# An antibody Fv against a DUF2267 domain-containing protein

The target is a DUF2267 domain-containing protein from Actinomycetota.

Target sequence: MMDTRQFLNRVKDEASLPDDRQAKNITEAVLTTLHSRIKEGEADDVEATLPTEIKELWEGDIGQKITKHLGAVDKLNKGQFIARVQDKARIATTEEAEQKTKAVIKVLKEAIPDGEVKDLSAQLPEDLRDFVKAA

Starting Fv: VH: QVQLVQSGAEVKKPGSSVKVSCKASGGSFRDSYFSWVRQAPGQGLEWMGGIMPLYDFTNYAQKFQGRVTITADESTSTAYMELSSLRSEDTAVYYCARYARSDERGGIDYVWGQGTMVTVSS VL: QSVLTQPPSVSGAPGQRVTISCTGGNSNIDAGASVHWYQQLPGAAPKLLIYGADDRPSGVPDRFSGSQSGTSASLAITGLQADDEADYYCQSIDRKDVRFFFGGGTQLTVL

Folding the sequences together gives this model.
């Protein structure tokens, strides 16, 4: 069972990041973007399997929580997903943003049950689903 | 089964205020987002603001900031919208709408009140 | 404020298919934000038809469908019926401030 420390250490290793602050920053950017892409029921199911501090990074701010409750889903394809992560995490290049996104998704897949990975993947468009599978 | 029943039609003079009520029955009041939308005669829908008691969250359209107050009373399951400094162009039907989760699978239950006609005339 | 643009009117014959477009500004549809669709019959309050771009509430027939791609969303109505004659609104929600934006509405006439 992966705890918060292990999660962040895995992100640092996979994304070649120097410290926890940067690992939390990229983790939050990726997880809130993924959260926005899926329906509330699946978002709650994923959250229930995450370590305590990672749950907080997944949930995002009050606006994200309320709009999720209102049935809003951001219909992002892969390119839009990466662009949003790049913007949120203030990453210099699209290539770096893609690499770091892949790293966080890989660690997320290690941290949650395979059944939840399957369920969240079923809600993604083909390009994003393939990206999540390859990570 | 969720229902929203709004207060009755009102005739108001310019410069006065109106407070429209929206009583909810069924479902959880606290977990609901209540939206206020108006529609002037022959016009489209115009969002005014909303409230979600669970998060103690209230928000207003910029156009109405400073003139509209939206509140909720959990003990009576009633949402309120008060619009002050009324003008003739505020003549409209005022709707409340409740956004709530309809089941654990993520379904959404959107229910609208019957509307409240507010007429502003001298 | 974001602007959602709809055609002012569309028409179709009974049994035909029509689509109603909804195109938005930078921080709404362009950023992937999903839209909701509402039907307003004459003299009635609006009714939700589609939420989250393509999900249908219970009780809404499957001849109403939504889709969203790139900078636009679309409501499709197949098997047109006289009772479909109504005004249709798209609506988006700004995630940051939880602000609602309605399109100007589309009047559907069934000929």
């Amino acid at each position: 069972m992966m705890d918060t420390r292990q999660f962040l250490n895995r992100v640092k290793d996979e994304a070649s990041l120097p410290d926890d602050r940067q690992a939390k920053n990229i983790t939050e950017a990726v997880l809130t973007t993924l959260h926005s892409r899926i329906k509330e029921g699946e978002a709650d199911d994923v959250e229930a399997t995450l370590p305590t501090e990672i749950k907080e990074l997944w949930e995002g701010d009050i606006g994200q929580k309320i709009t999720k409750h209102l049935g809003a889903v951001d219909k992002l394809n892969k390119g839009q997903f990466i662009a949003r992560v790049q913007d949120k995490a203030r990453i210099a290049t699209t290539e770096e943003a893609e690499q770091k996104t892949k790293a966080v998704i890989k660690v997320l897949k290690e941290a949650i049950p395979d059944g939840e990975v399957k369920d969240l993947s079923a809600q993604l468009p083909e390009d994003l689903r393939d990206f999540v599978k390859a990570a | 089964q969720v229902q929203l029943v709004q207060s009755g039609a009102e005739v108001k003079k310019p410069g006065s205020s109106v407070k429209v009520s929206c009583k909810a029955s069924g479902g959880s009041f606290r977990d609901s987002y209540f939206s206020w939308v108006r529609q002037a005669p022959g016009q489209g829908l115009e969002w005014m603001g909303g409230i979600m008691p669970l998060y103690d969250f209230t928000n207003y359209a910029q156009k109405f900031q400073g003139r509209v107050t939206i509140t909720a009373d959990e003990s009576t399951s009633t949402a309120y919208m008060e619009l002050s400094s009324l003008r003739s162009e505020d003549t409209a039907v005022y709707y409340c709408a409740r956004y709530a989760r309809s089941d654990e699978r993520g379904g959404i239950d959107y229910v609208w009140g019957q509307g409240t006609m507010v007429t502003v005339s001298s | 404020q974001s602007v959602l643009t709809q055609p002012p009117s569309v028409s179709g014959a009974p049994g035909q298919r029509v689509t109603i477009s909804c195109t938005g500004g930078n921080s709404n549809i362009d950023a992937g934000a999903s839209v909701h669709w509402y039907q307003q019959l004459p003299g009635a309050a609006p009714k939700l038809l589609i939420y989250g771009a393509d999900d249908r509430p219970s009780g809404v027939p499957d001849r109403f469908s939504g889709s969203q791609s790139g900078t636009s969303a679309s409501l499709a109505i197949t098997g047109l019926q006289a009772d479909d004659e109504a005004d249709y609104y798209c609506q988006s929600i700004d995630r940051k401030d939880v602000r609602f934006f309605f399109g100007g509405g589309t009047q559907l006439t069934v000929l």

The site centres on a helix spanning I62 to L70 and the loop from G71 to L76, flanked by S36 to D45 and by Q80 and R84. Antibody residues are marked HC (heavy chain) or LC (light chain), numbered sequentially along each chain; unmarked residues are the target's.

Every structure and change in binding here is a prediction, not a measurement. Each mutant is built on and compared with the running best. Mutations come in groups, so explanations are inferences.

## Around H69 and L70

Q: Do HC Y33V, HC R101K, LC S34P and LC G52D increase binding, decrease it or leave it unchanged?

A: They greatly decrease predicted binding. In CDR-H3, HC K101 keeps arginine's salt bridge to E40 but misses D44. Proline, lacking an amide hydrogen, gives up LC S34's hydrogen bonds to V73, and LC H36 loses the L70 backbone. HC V33 still touches L70, and LC D52 bonds to A72 and V73, apparently without compensating.

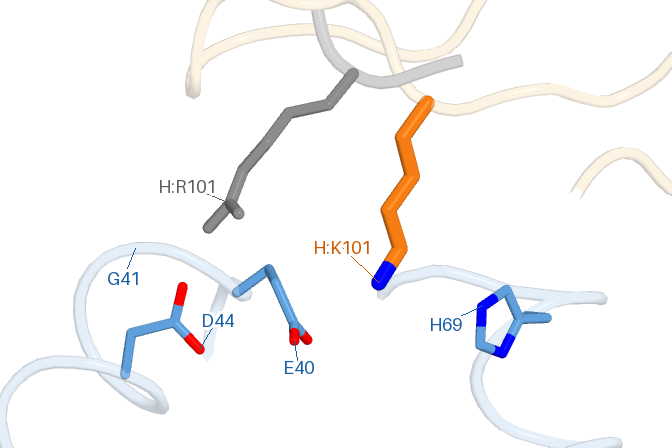
HC R101K near E40, G41, D44 and H69, with the old side chain gray, the new one orange and target residues blue. The close-ups each come from a single predicted structure, whose polar contacts are dashed; the text counts only contacts that most of the models share.

Q: Is the mutant with HC Y33R, HC F57Y and LC Y51F a stronger binder?

A: No, it is predicted to be much weaker. In CDR-H1, HC R33 bonds to the H69 backbone but puts a charge beside hydrophobic L70, probably a poor trade for a ring. HC Y57 retains I66, and framework position LC 51 remains peripheral. LC H36 again loses its bond to L70.

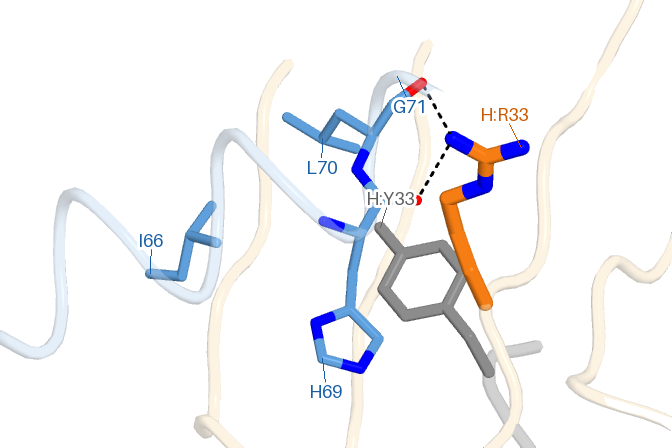
HC Y33R with I66, H69, L70 and G71.

## The flanks at Q80 and G41

Q: Quick check on HC D31N, HC Y99M and LC A31V: gain, loss or wash?

A: A predicted gain, making this the running best. In CDR-L1, LC V31 rests against Q80, replacing alanine's backbone bond to R84; the extra nonpolar bulk may help. HC M99 takes over tyrosine's contact with L70, while HC N31 only grazes H69, where aspartate made a backbone bond.

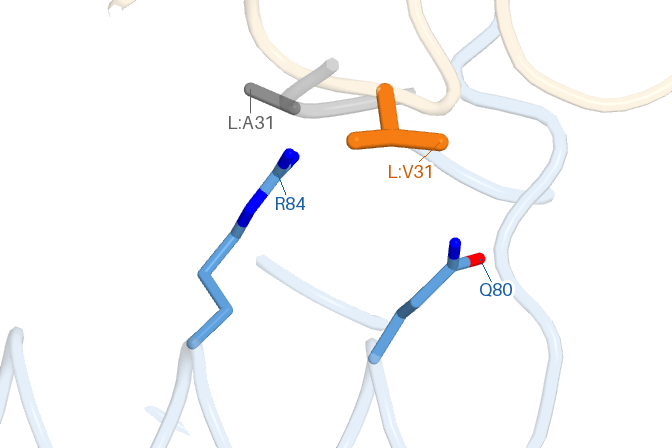
LC A31V with Q80 and R84.

Q: What follows from HC M52F, HC G106D and LC G32Q?

A: Improvement, as modelled, and all three carry forward. In CDR-H2, HC F52 covers I66 and H69 as methionine did, with a more rigid surface. HC D106 reaches positively charged K39 and bonds to the G41 backbone, where glycine hardly made contact. These may outweigh LC Q32 losing glycine's backbone bond to K75.

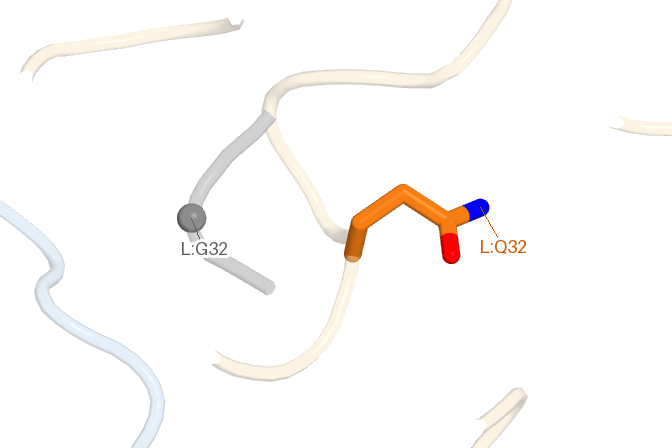
LC G32Q, with the old binder laid onto the new pose and no target residue close enough to draw.

## The I62–L70 helix and its neighbours

Q: How would HC F52S, HC Y55A and LC D54Q change the interaction?

A: They are expected to weaken it greatly. HC S52 loses H69, and HC A55 keeps I62 but loses K65 and I66. Small side chains probably leave this largely nonpolar face uncovered. In CDR-L2, neutral LC Q54 also forfeits the K75 salt bridge.

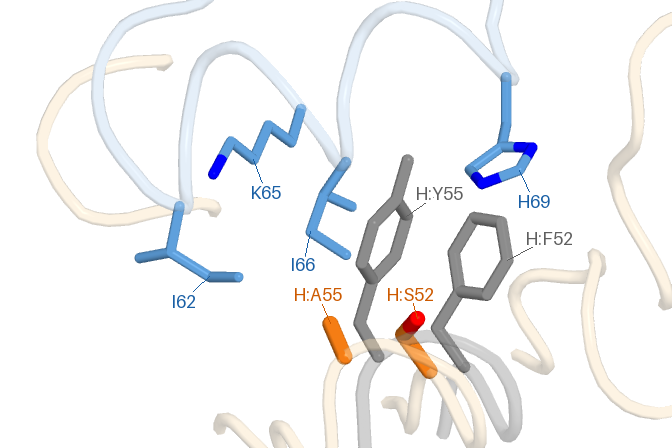
HC Y55A and HC F52S with I62, K65, I66 and H69.

Q: Are HC Y55F, HC R101S and HC Y110R favourable or unfavourable?

A: Unfavourable for predicted binding. HC F55 preserves tyrosine's helix contacts, and HC R110 still bonds to the L70 backbone. HC S101 hydrogen-bonds to E40 and H69 but cannot form arginine's salt bridge, one plausible cost.

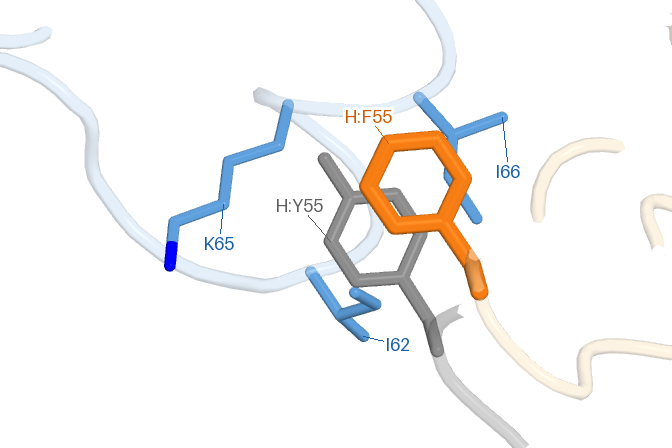
HC Y55F with I62, K65 and I66.

Q: Do HC R101K, LC A53P and LC D55G raise binding, lower it or leave it unchanged?

A: They lower predicted binding. HC K101 keeps the E40 salt bridge and LC P53 still touches K75, but LC G55 abandons the salt bridge to K39. That may matter, as may HC Y33 and HC Y110 losing their hold on L70.

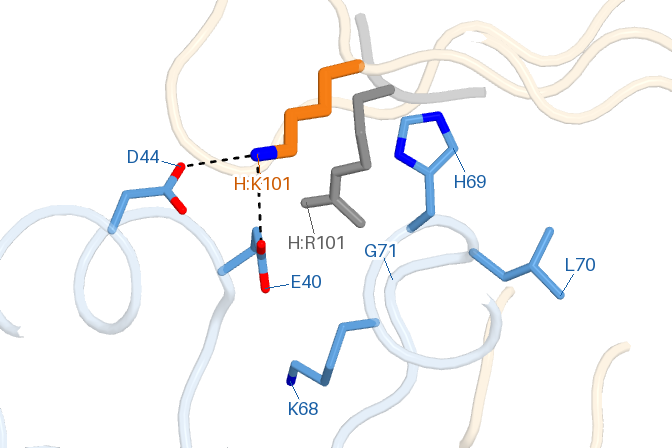
HC R101K with E40, D44, K68, H69, L70 and G71.

Q: Do HC N31L, HC Y33K and LC Y51V make a stronger binder?

A: No, a far weaker one in the prediction. The mutated positions keep their contacts: HC L31 with H69, HC K33 with L70 and, faintly, LC V51 with G71. However, HC Y110 and LC I93 lose L70, suggesting that replacing the rings unsettles its surroundings.

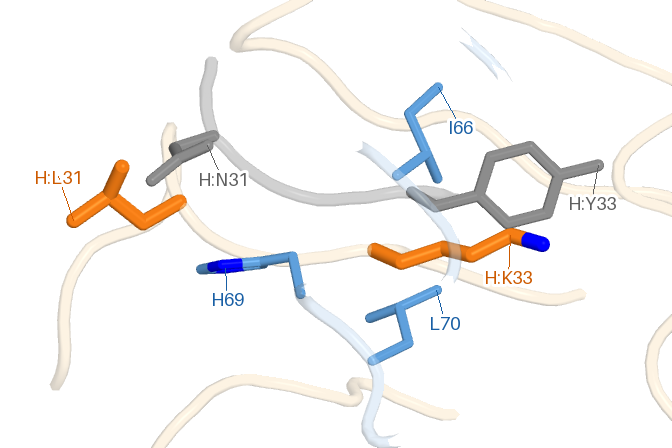
HC Y33K and HC N31L with I66, H69 and L70.

Q: HC D106E, HC Y110M, LC G52L and LC F100Y: gain, loss or wash?

A: A large predicted loss. HC E106, despite keeping its charge, loses K39 and G41, perhaps through its extra length. HC M110 lacks a hydroxyl to bond to the L70 backbone, and LC Y100 in CDR-L3 loses phenylalanine's contact with L70. LC L52, like glycine, only brushes V73.

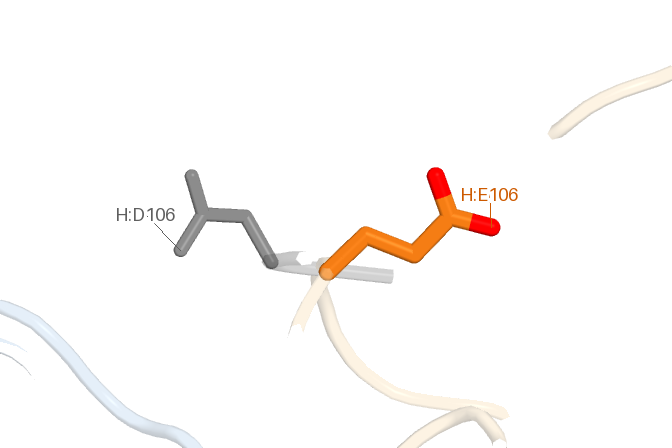
HC D106E, with the old binder laid onto the new pose and no target residue near enough to show.

Q: What verdict describes the effect of HC Y33F, HC F52L, HC Y55S and HC Y110L?

A: Decline, and a steep one as computed. HC F33 shifts from L70 to I66, HC L52 keeps H69 but loses I66, and HC S55 scarcely reaches the helix. HC L110 cannot supply tyrosine's hydrogen bond to L70. Reduced aromatic cover is a likely cause.

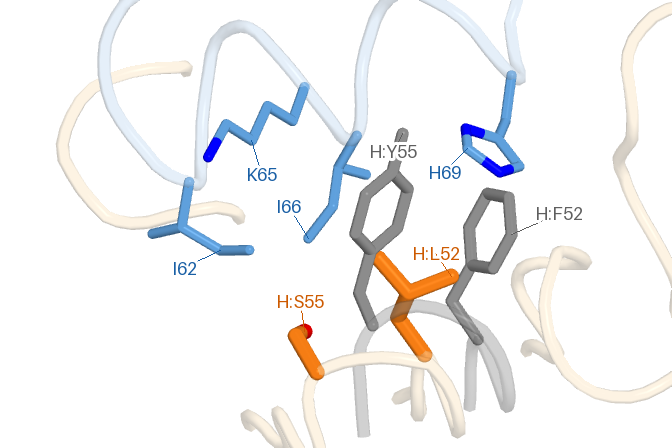
HC F52L and HC Y55S with I62, K65, I66 and H69.

## The G71–L76 loop and the rim

Q: What would HC R101M, LC S34K and LC G52H do to the interaction?

A: They would weaken it, by prediction. HC M101 lies against E40, H69 and G71 but has no charge for a salt bridge. LC K34 replaces a small hydrogen-bonding side chain with a positive one near R37, where repulsion is likely. LC H52 gains a bond to G71, while LC H36 loses its bond to L70.

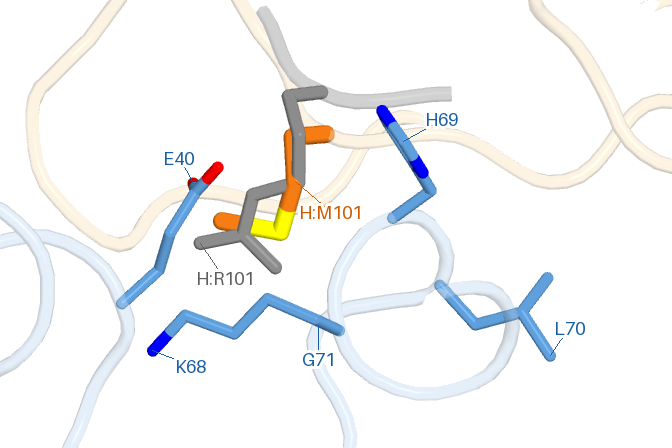
HC R101M with E40, K68, H69, L70 and G71.

Q: Are LC D30E, LC Q32G, LC A53G and LC F100I favourable or unfavourable?

A: Favourable in the model, and this becomes the running best. LC E30 forms a salt bridge with R84, which the shorter aspartate barely reached. Restoring LC G32 recovers the backbone bond to K75. These gains seem to outweigh LC G53 leaving K75 and LC I100 leaving L70.

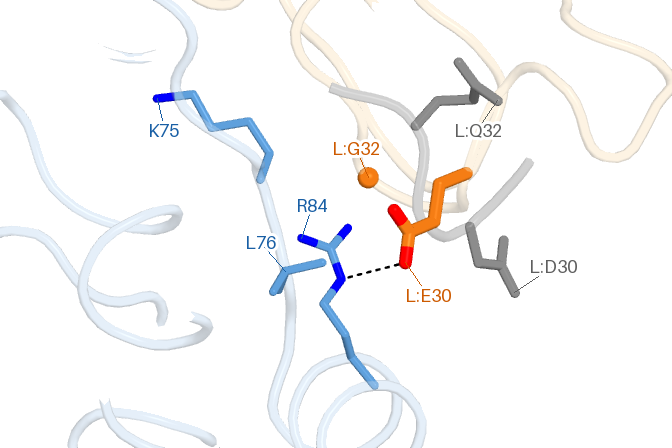
LC Q32G and LC D30E with K75, L76 and R84, the old binder laid onto the new pose.

Q: Is binding increased, decreased or unchanged by HC R105G, LC V31I and LC D54N?

A: Decreased, as predicted. HC G105 sheds arginine's salt bridges to E42 and D45, and neighbouring HC D106 loses K39 and G41. LC N54 trades the K75 salt bridge for a hydrogen bond. LC I31 keeps valine's contacts with Q80 and R84, so the lost charges look more responsible.

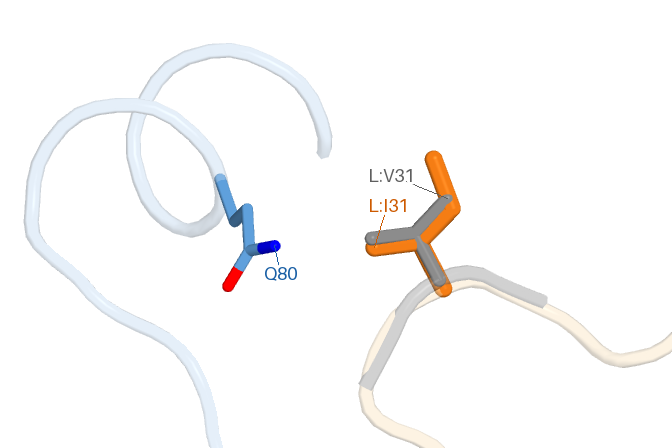
LC V31I beside Q80.

Q: Is the mutant with HC Y110R, LC V31I, LC Y51L and LC D94L a stronger binder?

A: No, it is modelled as much weaker. HC R110 keeps the bond to L70, LC I31 keeps Q80 and R84, and LC L51 and LC L94 remain marginal. LC H36 loses its bond to L70, but the contacts do not explain so large a drop.

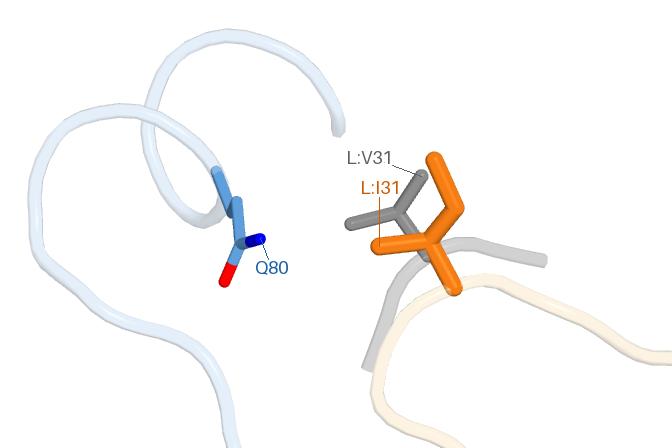
LC V31I with Q80.

## The whole interface

The overall best carries HC D31N, HC M52F, HC Y99M, HC G106D, LC D30E, LC A31V, LC A53G and LC F100I. It is predicted to bind far better than the start, with a confidently modelled interface.

Final Fv: VH: QVQLVQSGAEVKKPGSSVKVSCKASGGSFRNSYFSWVRQAPGQGLEWMGGIFPLYDFTNYAQKFQGRVTITADESTSTAYMELSSLRSEDTAVYYCARMARSDERDGIDYVWGQGTMVTVSS VL: QSVLTQPPSVSGAPGQRVTISCTGGNSNIEVGASVHWYQQLPGAAPKLLIYGGDDRPSGVPDRFSGSQSGTSASLAITGLQADDEADYYCQSIDRKDVRIFFGGGTQLTVL

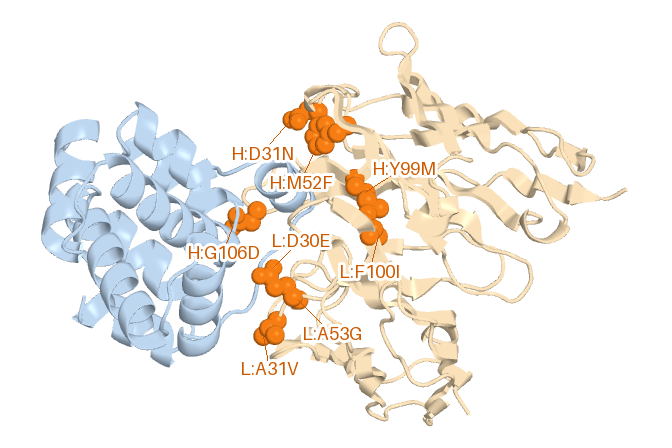
The final complex, target pale blue and binder pale orange, with side chains that differ from the start as orange spheres.

The predictions favour aromatic cover along the helix: HC F52, HC Y55 and HC F57 around I62 and I66, and HC Y33 on L70. The L70 backbone takes hydrogen bonds from HC Y110 and LC H36. Along the loop, small LC G32 and LC S34 allow backbone bonding, while LC V31 meets Q80.

At the rim they favour complementary charges: HC R101 for E40, HC R105 for E42 and D45, HC D106 and LC D55 near K39, LC D54 for K75, LC R95 for D74 and LC E30 for R84.

Although no mutation is tested alone, the predictions argue against shrinking the CDR-H2 rings, removing rim charges, enlarging LC G52 or LC S34, and replacing HC Y33, HC Y110 or LC Y51.